The binder covered a surface of the target, a Clan AA aspartic protease from the TACK group, made up of short helical segments, neighbouring strands, a proline-containing loop and the C-terminal tail. All structures and binding outcomes described here were predicted computationally, and none was measured.

Target sequence: MGVRVRVSIRYKENNITTVALVNSGYESEIPEIHLPLALARRLGLPLERLRAERYRVVGSETTTYVLGYVEVKVITEDRESEWVRARAVSVPGEPEVLLGDAIIEELGIDVVKPRSGLWRFIDEEKLRRSEEAEYWVE

Starting binder, a 94-residue minibinder: GSITIDETGVYVKGIDIKDPDDVLKLWLKLDKLKQKMYKELKKEIAGKSEEEQKKLLKQFMEDFVEVQLIFLYGKPGNMKKHLKLALKVAKYLQ

Predicted complex (target, then binder):
């Protein structure tokens, strides 16, 4: 079980709302978001201009592909975060939107009880429940 | 390009899976093929119930992801289970 939040992702004139996984263990030096290729296509990111960026994780070798830059905000029933500019990346086979730890901080997300699915905006005491996962397969 | 599939993996002529640029080229080709095959499947099953169509399309997408990873990473672990789809994909890529 992971903590998931509803986000809006914007690229140029295109805006898509979906659910993103917060606590995937995704580390990044800058605000970064993983987008499934299907979502990136729908957003209109220029897939023909992708470039590889290589990461090596202990015990495995991982390559990510830089898609460009997008803007991201968290959306709830009563509040939205500010837009945060993030580097968009993609890896084959990952159908969820994943938030890197740097953008989680910039969006103001605090995971309070990860097993129970509870989070808050860092500047609030109000606890919010995780959303259901959304998978991008086409 | 010729493609060889056996129990040790998938080998695509002109593609070095240790080269990220080659992997990217293959990934984009596979993604376009996925869209084509999805549309073909949708037409083939149009006479079935809405519930059954959802199930079959979901299964195809899950199976394609596995075949896609086999092609991109050369991992034979699921090849036996997905051999029919892998051979069909190989035929389309040639």
């Amino acid at each position: 079980m992971g903590v998931r939040v509803r986000v809006s992702i914007r690229y140029k004139e295109n805006n898509i709302t979906t659910v993103a996984l917060v606590n995937s263990g995704y580390e990044s030096e800058i605000p970064e978001i993983h987008l499934p290729l299907a979502l990136a296509r729908r957003l209109g990111l220029p897939l023909e201009r992708l470039r590889a960026e290589r990461y090596r994780v202990v015990g495995s070798e991982t390559t990510t592909y830089v898609l460009g830059y997008v803007e991201v905000k968290v959306i709830t029933e009563d509040r939205e975060s500010e837009w945060v500019r993030a580097r968009a990346v993609s890896v084959p086979g990952e159908p969820e939107v994943l938030l890197g730890d740097a953008i989680i901080e910039e969006l103001g997300i605090d995971v309070v009880k990860p097993r129970s699915g509870l989070w808050r905006f860092i500047d609030e005491e109000k606890l919010r429940r995780s959303e259901e996962a959304e998978y991008w397969v086409e | 390009g010729s493609i060889t599939i056996d129990e040790t993996g998938v080998y695509v002529k002109g593609i070095d899976i240790k080269d990220p640029d080659d992997v990217l080229k293959l990934w984009l080709k596979l993604d376009k093929l996925k869209q084509k095959m999805y549309k073909e499947l949708k037409k083939e099953i149009a006479g079935k119930s809405e519930e059954e169509q959802k199930k079959l399309l979901k299964q195809f997408m899950e199976d394609f992801v596995e075949v896609q990873l086999i092609f991109l990473y050369g991992k034979p672990g699921n090849m036996k289970k997905h051999l029919k789809l892998a051979l069909k994909v190989a035929k389309y890529l040639q």

Two binder helices formed the starting interface. On the first, Pro20, Leu24 and Trp27 gathered around the target's Tyr65, with Trp27 also reaching Leu37 and the stretch from Ser90 to Pro92. Further along, the binder's Asp31 formed a salt bridge with the target's Arg41, and its Tyr38 met Glu138 in the tail. The second helix lay against the target's Pro92, Gly93 and Val137. Mutations always refer to the binder, and each design was built on and compared with the current lead, initially the starting binder.

## Design 1

P20W/K34Y was far inferior to the starting binder by the score, and no reliable complex was predicted. The binder's Pro20 had rested against the target's Ala52 and Thr63 and made a backbone hydrogen bond to Tyr65, whereas Lys34 only grazed Val137. A bulky indole may not fit where the compact proline sat, although either mutation could have been responsible.

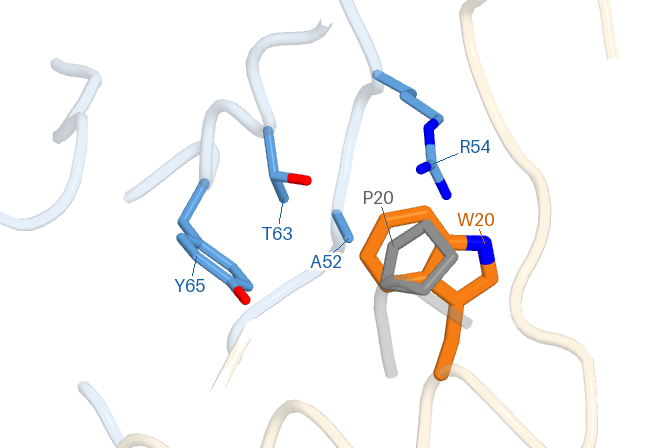
P20W near the target's Ala52, Arg54, Thr63 and Tyr65, with the old side chain in gray, the new one in orange and target residues in blue. Throughout, dashed lines are the polar contacts of just the one model drawn; the text counts only contacts that most of the models share.

## Design 2

I5V/M61A/Q68E proved superior by the score and became the current lead. The smaller Ala61 kept methionine's contact with the target's Val137, while binder positions 5 and 68 had no persistent target contact before or after. Elsewhere, the binder's Gln35 gained contact with the target's Arg41, and its Tyr73 with Pro92. The helices may have settled differently, but no single mutation could be credited.

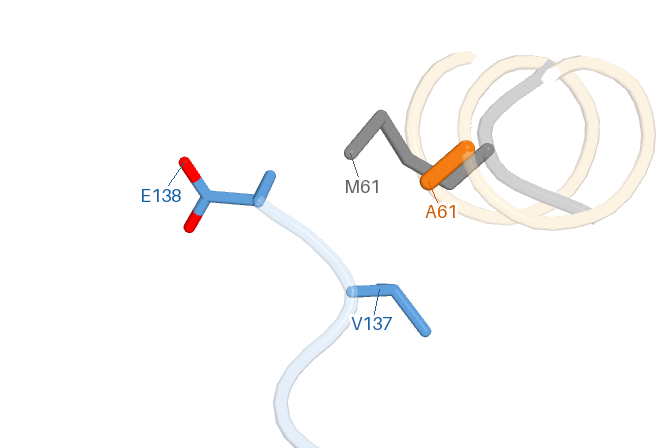
M61A beside the target's Val137 and Glu138.

## Design 3

With K34R/V65S/L72A, the design was superior by the score, and all three mutations were carried forward. Arg34 retained lysine's hydrogen bond to the backbone of the target's Val137 and now leaned on Val137 instead of Glu138, despite lying near the like-charged Arg41. Ser65 nestled against the target's Gly93 and Pro95, where valine had only brushed Gly93, and Ala72 preserved the contact with Pro92.

The binder's Lys58 and Ala61 also reached the target's Tyr135, although Gln35 lost its hold on Arg41. Smaller side chains plausibly let the second helix approach the loop more closely.

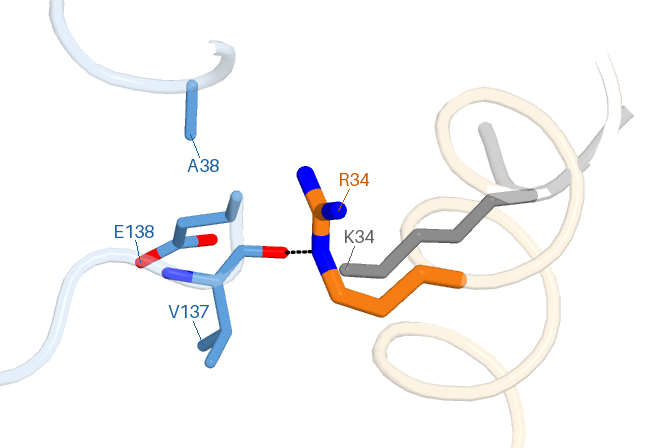
K34R with the target's Ala38, Val137 and Glu138.

## Design 4

D31Y/Q35K/Y38R/S65V was far inferior to the current lead by the score, with no dependable binding mode. It removed Asp31's salt bridge to the target's Arg41, Tyr38's aromatic contact with the tail and the small serine facing Gly93. Valine at binder position 65 had been tolerated earlier, so the lost acid and added positive charge near Arg41 seemed likelier causes.

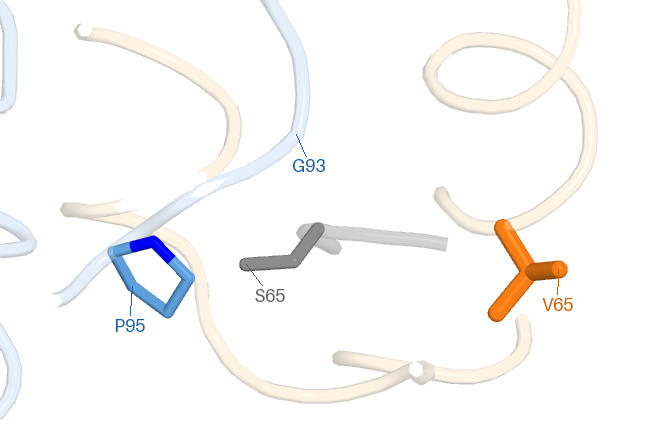
S65V, laid onto the earlier design's pose, near the target's Gly93 and Pro95.

## Design 5

By the score, P20A/L24K/R34A/Q35N was markedly inferior, and the model could not place it with confidence. The binder's Pro20 and Leu24 had both touched the target's Tyr65, and Leu24 also met Leu50. Lysine would bring a charge into this hydrophobic patch, while Ala34 could not make a side-chain hydrogen bond to the tail. Gln35 had been peripheral.

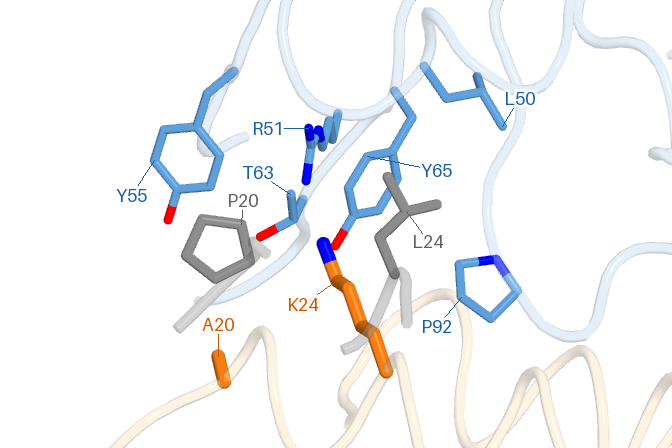
P20A/L24K, laid onto the earlier design's pose, near the target's Leu50, Tyr55, Thr63 and Tyr65.

## Design 6

D31E/K42Y/E62Y gave a design far inferior by the score and without a reliable pose. Three polar links were at stake: the binder's Asp31 to the target's Arg41, Lys42 to Glu138, and Glu62 to Tyr135. Glutamate kept the charge at position 31 but might have been too long, and tyrosine at 42 could not replace a salt bridge.

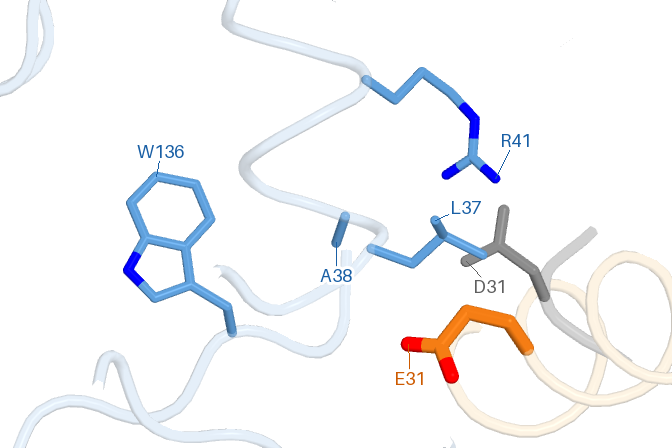
D31E among the target's Leu37, Ala38, Arg41 and Trp136.

## Design 7

The combination D31V/A72I/Y73F was much inferior by the score, leaving the placement uncertain. Valine could offer the target's Leu37 a nonpolar surface but gave Arg41 no counter-charge. The binder's Ala72 and Tyr73 had both adjoined the target's Pro92, where a branched isoleucine may have been harder to accommodate.

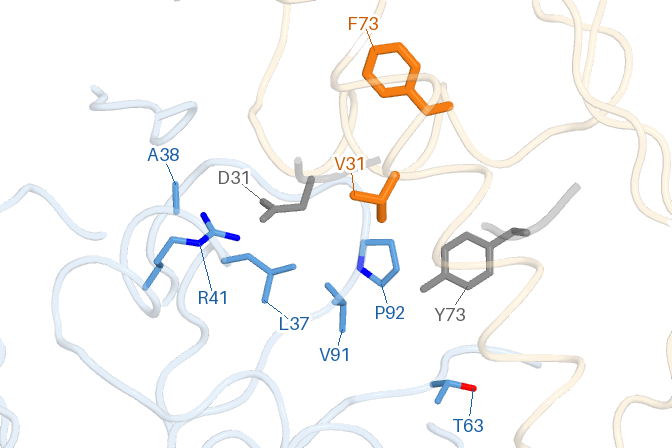
D31V/Y73F, laid onto the earlier design's pose, near the target's Leu37, Arg41, Thr63 and Pro92.

## Design 8

L24M/E68R ranked as far inferior by the score, and no trustworthy complex emerged. In the current lead, Glu68 touched the target's Gly93 and hydrogen-bonded to its backbone, an arrangement that the longer, oppositely charged arginine might not reproduce. Methionine remained hydrophobic but lacked the branched shape that leucine presented to the target's Leu50 and Tyr65.

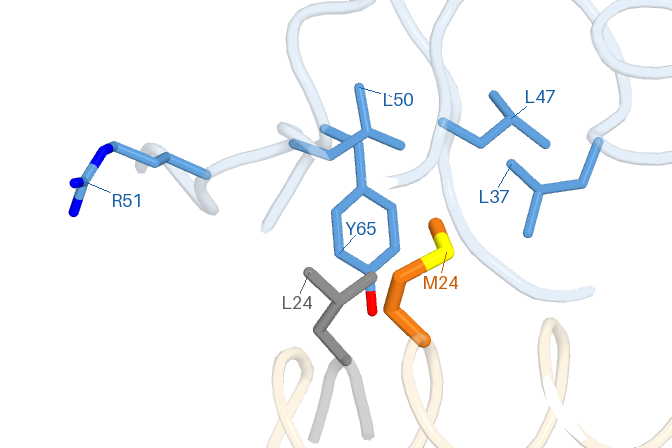
L24M near the target's Leu37, Leu50, Arg51 and Tyr65.

## Design 9

For Q35V/A72W, the result was far inferior by the score, with no well-defined pose. The binder's Gln35 had only skimmed the target's Arg41 and tail, whereas Ala72 sat directly against Pro92. Crowding of that loop by tryptophan was a plausible cause, though it was not tested alone.

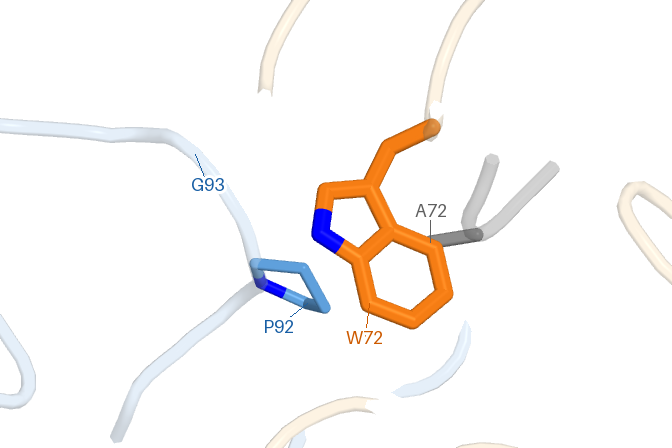
A72W beside the target's Pro92 and Gly93.

## Design 10

E62L/L87K was superior by the score and replaced the current lead. Leu62 gave up glutamate's hydrogen bond to the target's Tyr135 but stayed in contact with that residue, whose aromatic ring is a suitable partner for an aliphatic side chain. The hydrogen bond thus appeared dispensable. Position 87, on the binder's third helix, made no lasting target contact as either residue, though an indirect contribution remained possible.

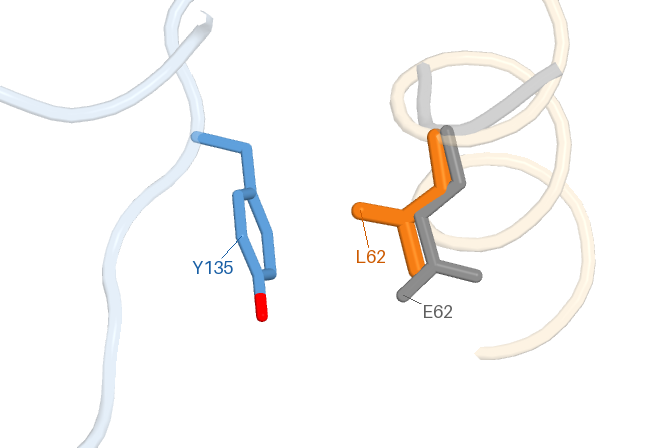
E62L next to the target's Tyr135.

## Design 11

L24M/R34F yielded a design greatly inferior by the score, for which the model found no convincing pose. Leu24 had contacted the target's Leu50, Arg51 and Tyr65, and phenylalanine could not donate Arg34's hydrogen bond to the Val137 backbone. As in Design 8, L24M accompanied the removal of a hydrogen-bonding side chain, so its own cost was unresolved.

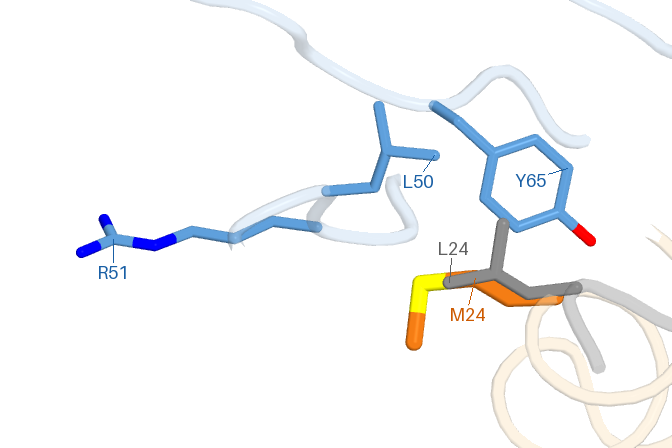
L24M with the target's Leu50, Arg51 and Tyr65.

## Design 12

Relative to the current lead, D31I/S65T/A72L was far inferior by the score and could not be positioned reliably. Isoleucine removed the charge that paired with the target's Arg41. Thr65 and Leu72 added bulk where small residues had faced the target's Gly93, Pro95 and Pro92, possibly undoing the fit reached in Design 3.

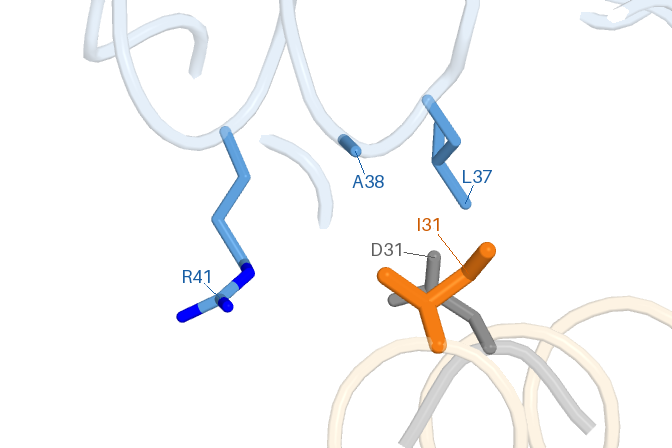
D31I near the target's Leu37, Ala38 and Arg41.

## Design 13

G1N/D21K/L56Q/I70M emerged as superior by the score and was adopted as the current lead. The binder's Asp21 had made only a glancing contact with the target's Tyr55, whereas Lys21 lay against Glu53 and formed a salt bridge with it. The other three positions had no sustained target contact in either form. The new charge pair was the most apparent explanation, although D21K was not isolated.

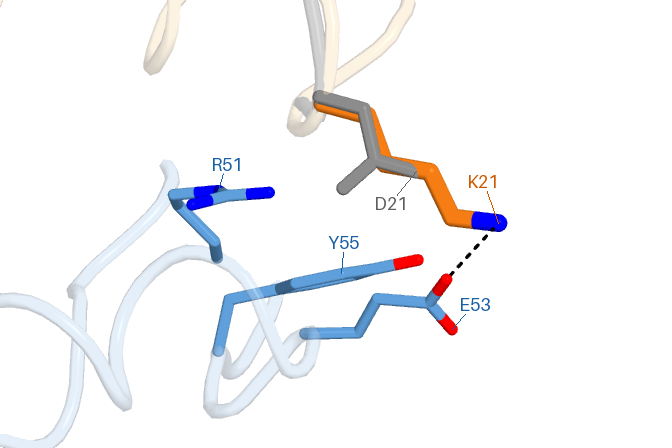
D21K with the target's Arg51, Glu53 and Tyr55.

## Design 14

P20K/K58H was inferior by the score. Lys20 kept the contacts with the target's Tyr55 and Thr63 and the backbone hydrogen bond to Tyr65, and added a hydrogen bond to Thr63, but it lost proline's packing against Tyr65. His58 still touched the target's Tyr135, now joined by the binder's Ala61. The extra interactions did not yield a net gain, perhaps because proline's rigid ring suited this site better.

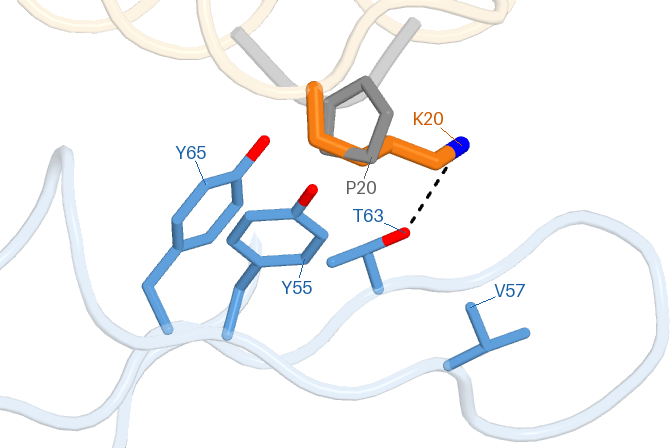
P20K near the target's Tyr55, Val57, Thr63 and Tyr65.

## Design 15

The score placed D31E/R34L/Q35R/Y73M as far inferior, and its binding mode was undetermined. Leu34 could not hydrogen-bond through its side chain to the target's Val137, Arg35 added positive charge near the target's Arg41, and Glu31 lengthened that arginine's acidic partner. The binder's Tyr73 had been marginal. Keeping a negative charge at position 31 was again not enough to sustain the design.

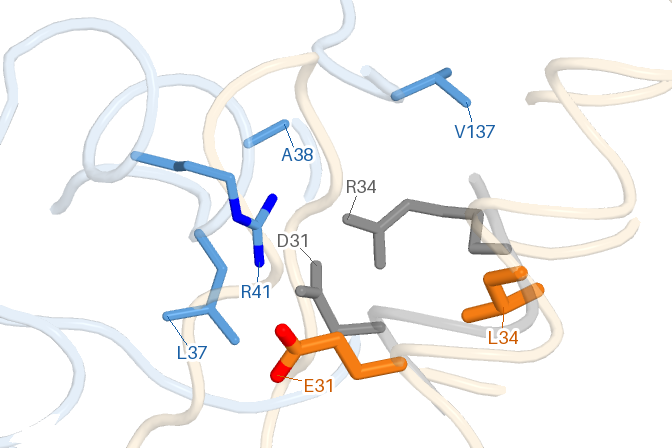
D31E/R34L, laid onto the earlier design's pose, near the target's Leu37, Ala38, Arg41 and Val137.

## Design 16

Y38W/L62I/E68D was comparable to the current lead by the score and was not carried forward. Trp38 retained tyrosine's contacts with the target's Val137 and Glu138 and added a hydrogen bond to Glu138. However, Ile62 only grazed the target's Tyr135, and the shorter Asp68 lost the hydrogen bond to Gly93. Elsewhere, the binder's Lys54 paired with the target's Glu132, and its Leu57 and Ala61 met Tyr135. Gains and losses may have cancelled.

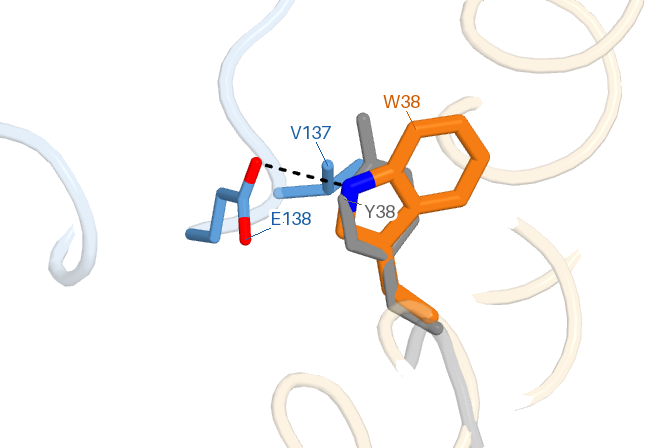
Y38W beside the target's Val137 and Glu138.

## Design 17

R34Q/Q56E/A72L turned out far inferior by the score. Gln34 still touched the target's Val137 and escaped the like-charge encounter with Arg41, but the hydrogen bond to the Val137 backbone disappeared, as did the salt bridge from the binder's Lys42 to Glu138. Leu72 remained against the target's Pro92, and position 56 stayed clear of the interface. Added nonpolar contacts with Pro92 and Val137 apparently did not make up for the looser polar anchoring of the tail.

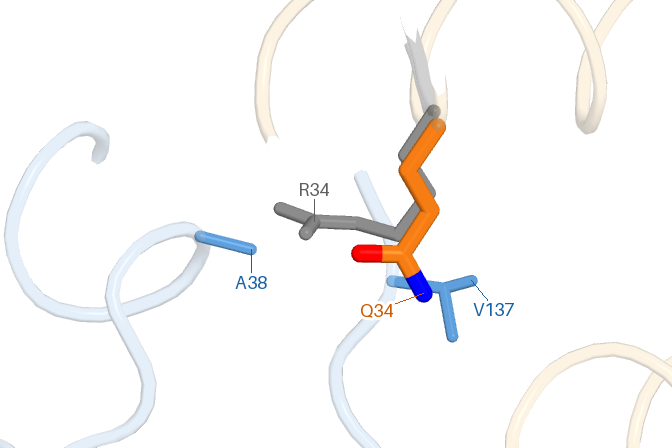
R34Q near the target's Ala38 and Val137.

## Design 18

D31F/Y38R/L69M was substantially inferior by the score. Phe31 spread over the target's Leu37, Ala38, Arg41 and Leu47 but forfeited the salt bridge. Arg38 paired with the target's Glu138 while losing contact with Val137, and Met69 stayed against Gly93. Although the binder's Gln35 gained a hydrogen bond to Arg41, its Arg34 and Lys42 lost their polar links to the tail. Broader hydrophobic contact seemed a poor exchange for these specific interactions.

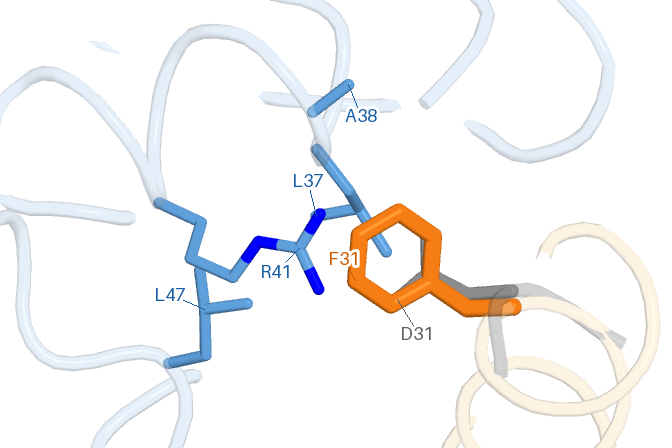
D31F among the target's Leu37, Ala38, Arg41 and Leu47.

## Design 19

With P20T/L28A/A61V, the outcome was far inferior by the score. Thr20 touched only the target's Ala52, losing proline's contacts with Tyr55, Thr63 and Tyr65 and the backbone hydrogen bond. Ala28 lost leucine's faint contacts, while the larger Val61 engaged the target's Pro95 and Val137. New contacts from the binder's Tyr73 to the target's Thr63 and Pro92 suggested that the binder had shifted as the start of its first helix loosened.

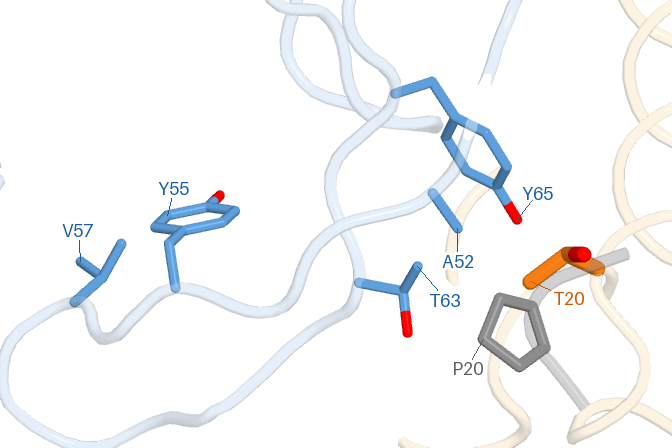
P20T near the target's Ala52, Tyr55, Thr63 and Tyr65.

## The final design and the target's preferences

Design 13, which included the mutations of Designs 2, 3 and 10, was the best overall. It was far superior to the starting binder by the score, and its interface was predicted with confidence.

Final sequence: NSITVDETGVYVKGIDIKDPKDVLKLWLKLDKLRQKMYKELKKEIAGKSEEEQKKQLKQFALDFSEVELMFAYGKPGNMKKHLKLAKKVAKYLQ

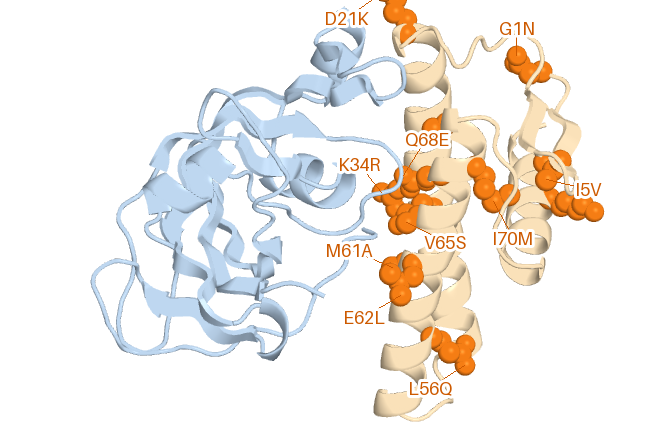
The final complex, with the target in pale blue, the binder in pale orange and side chains that differ from the start as orange spheres.

The predictions favored a hydrophobic cluster of binder Pro20, Leu24 and Trp27 around the target's Tyr65, although Trp27 was never varied. They also favored complementary charges: binder Lys21 for the target's Glu53, Asp31 for Arg41, and Lys42 for Glu138. Every design that replaced Asp31, even with glutamate, was far inferior, though each carried other mutations too.

At the target's tail, the predictions favored a long, basic hydrogen-bond donor at binder position 34 for the Val137 backbone, an aromatic residue at 38, and leucine at 62 against Tyr135, with Lys58 and Phe60 adding contact. Against the loop from Pro92 to Pro95, they favored small residues at binder positions 65 and 72, with Glu68 reaching the Gly93 backbone and Leu69 alongside. The changes to avoid, by these predictions, were replacing Pro20 or Leu24, adding bulk against that loop, and trading the polar links at positions 31 and 34 for hydrophobic surface.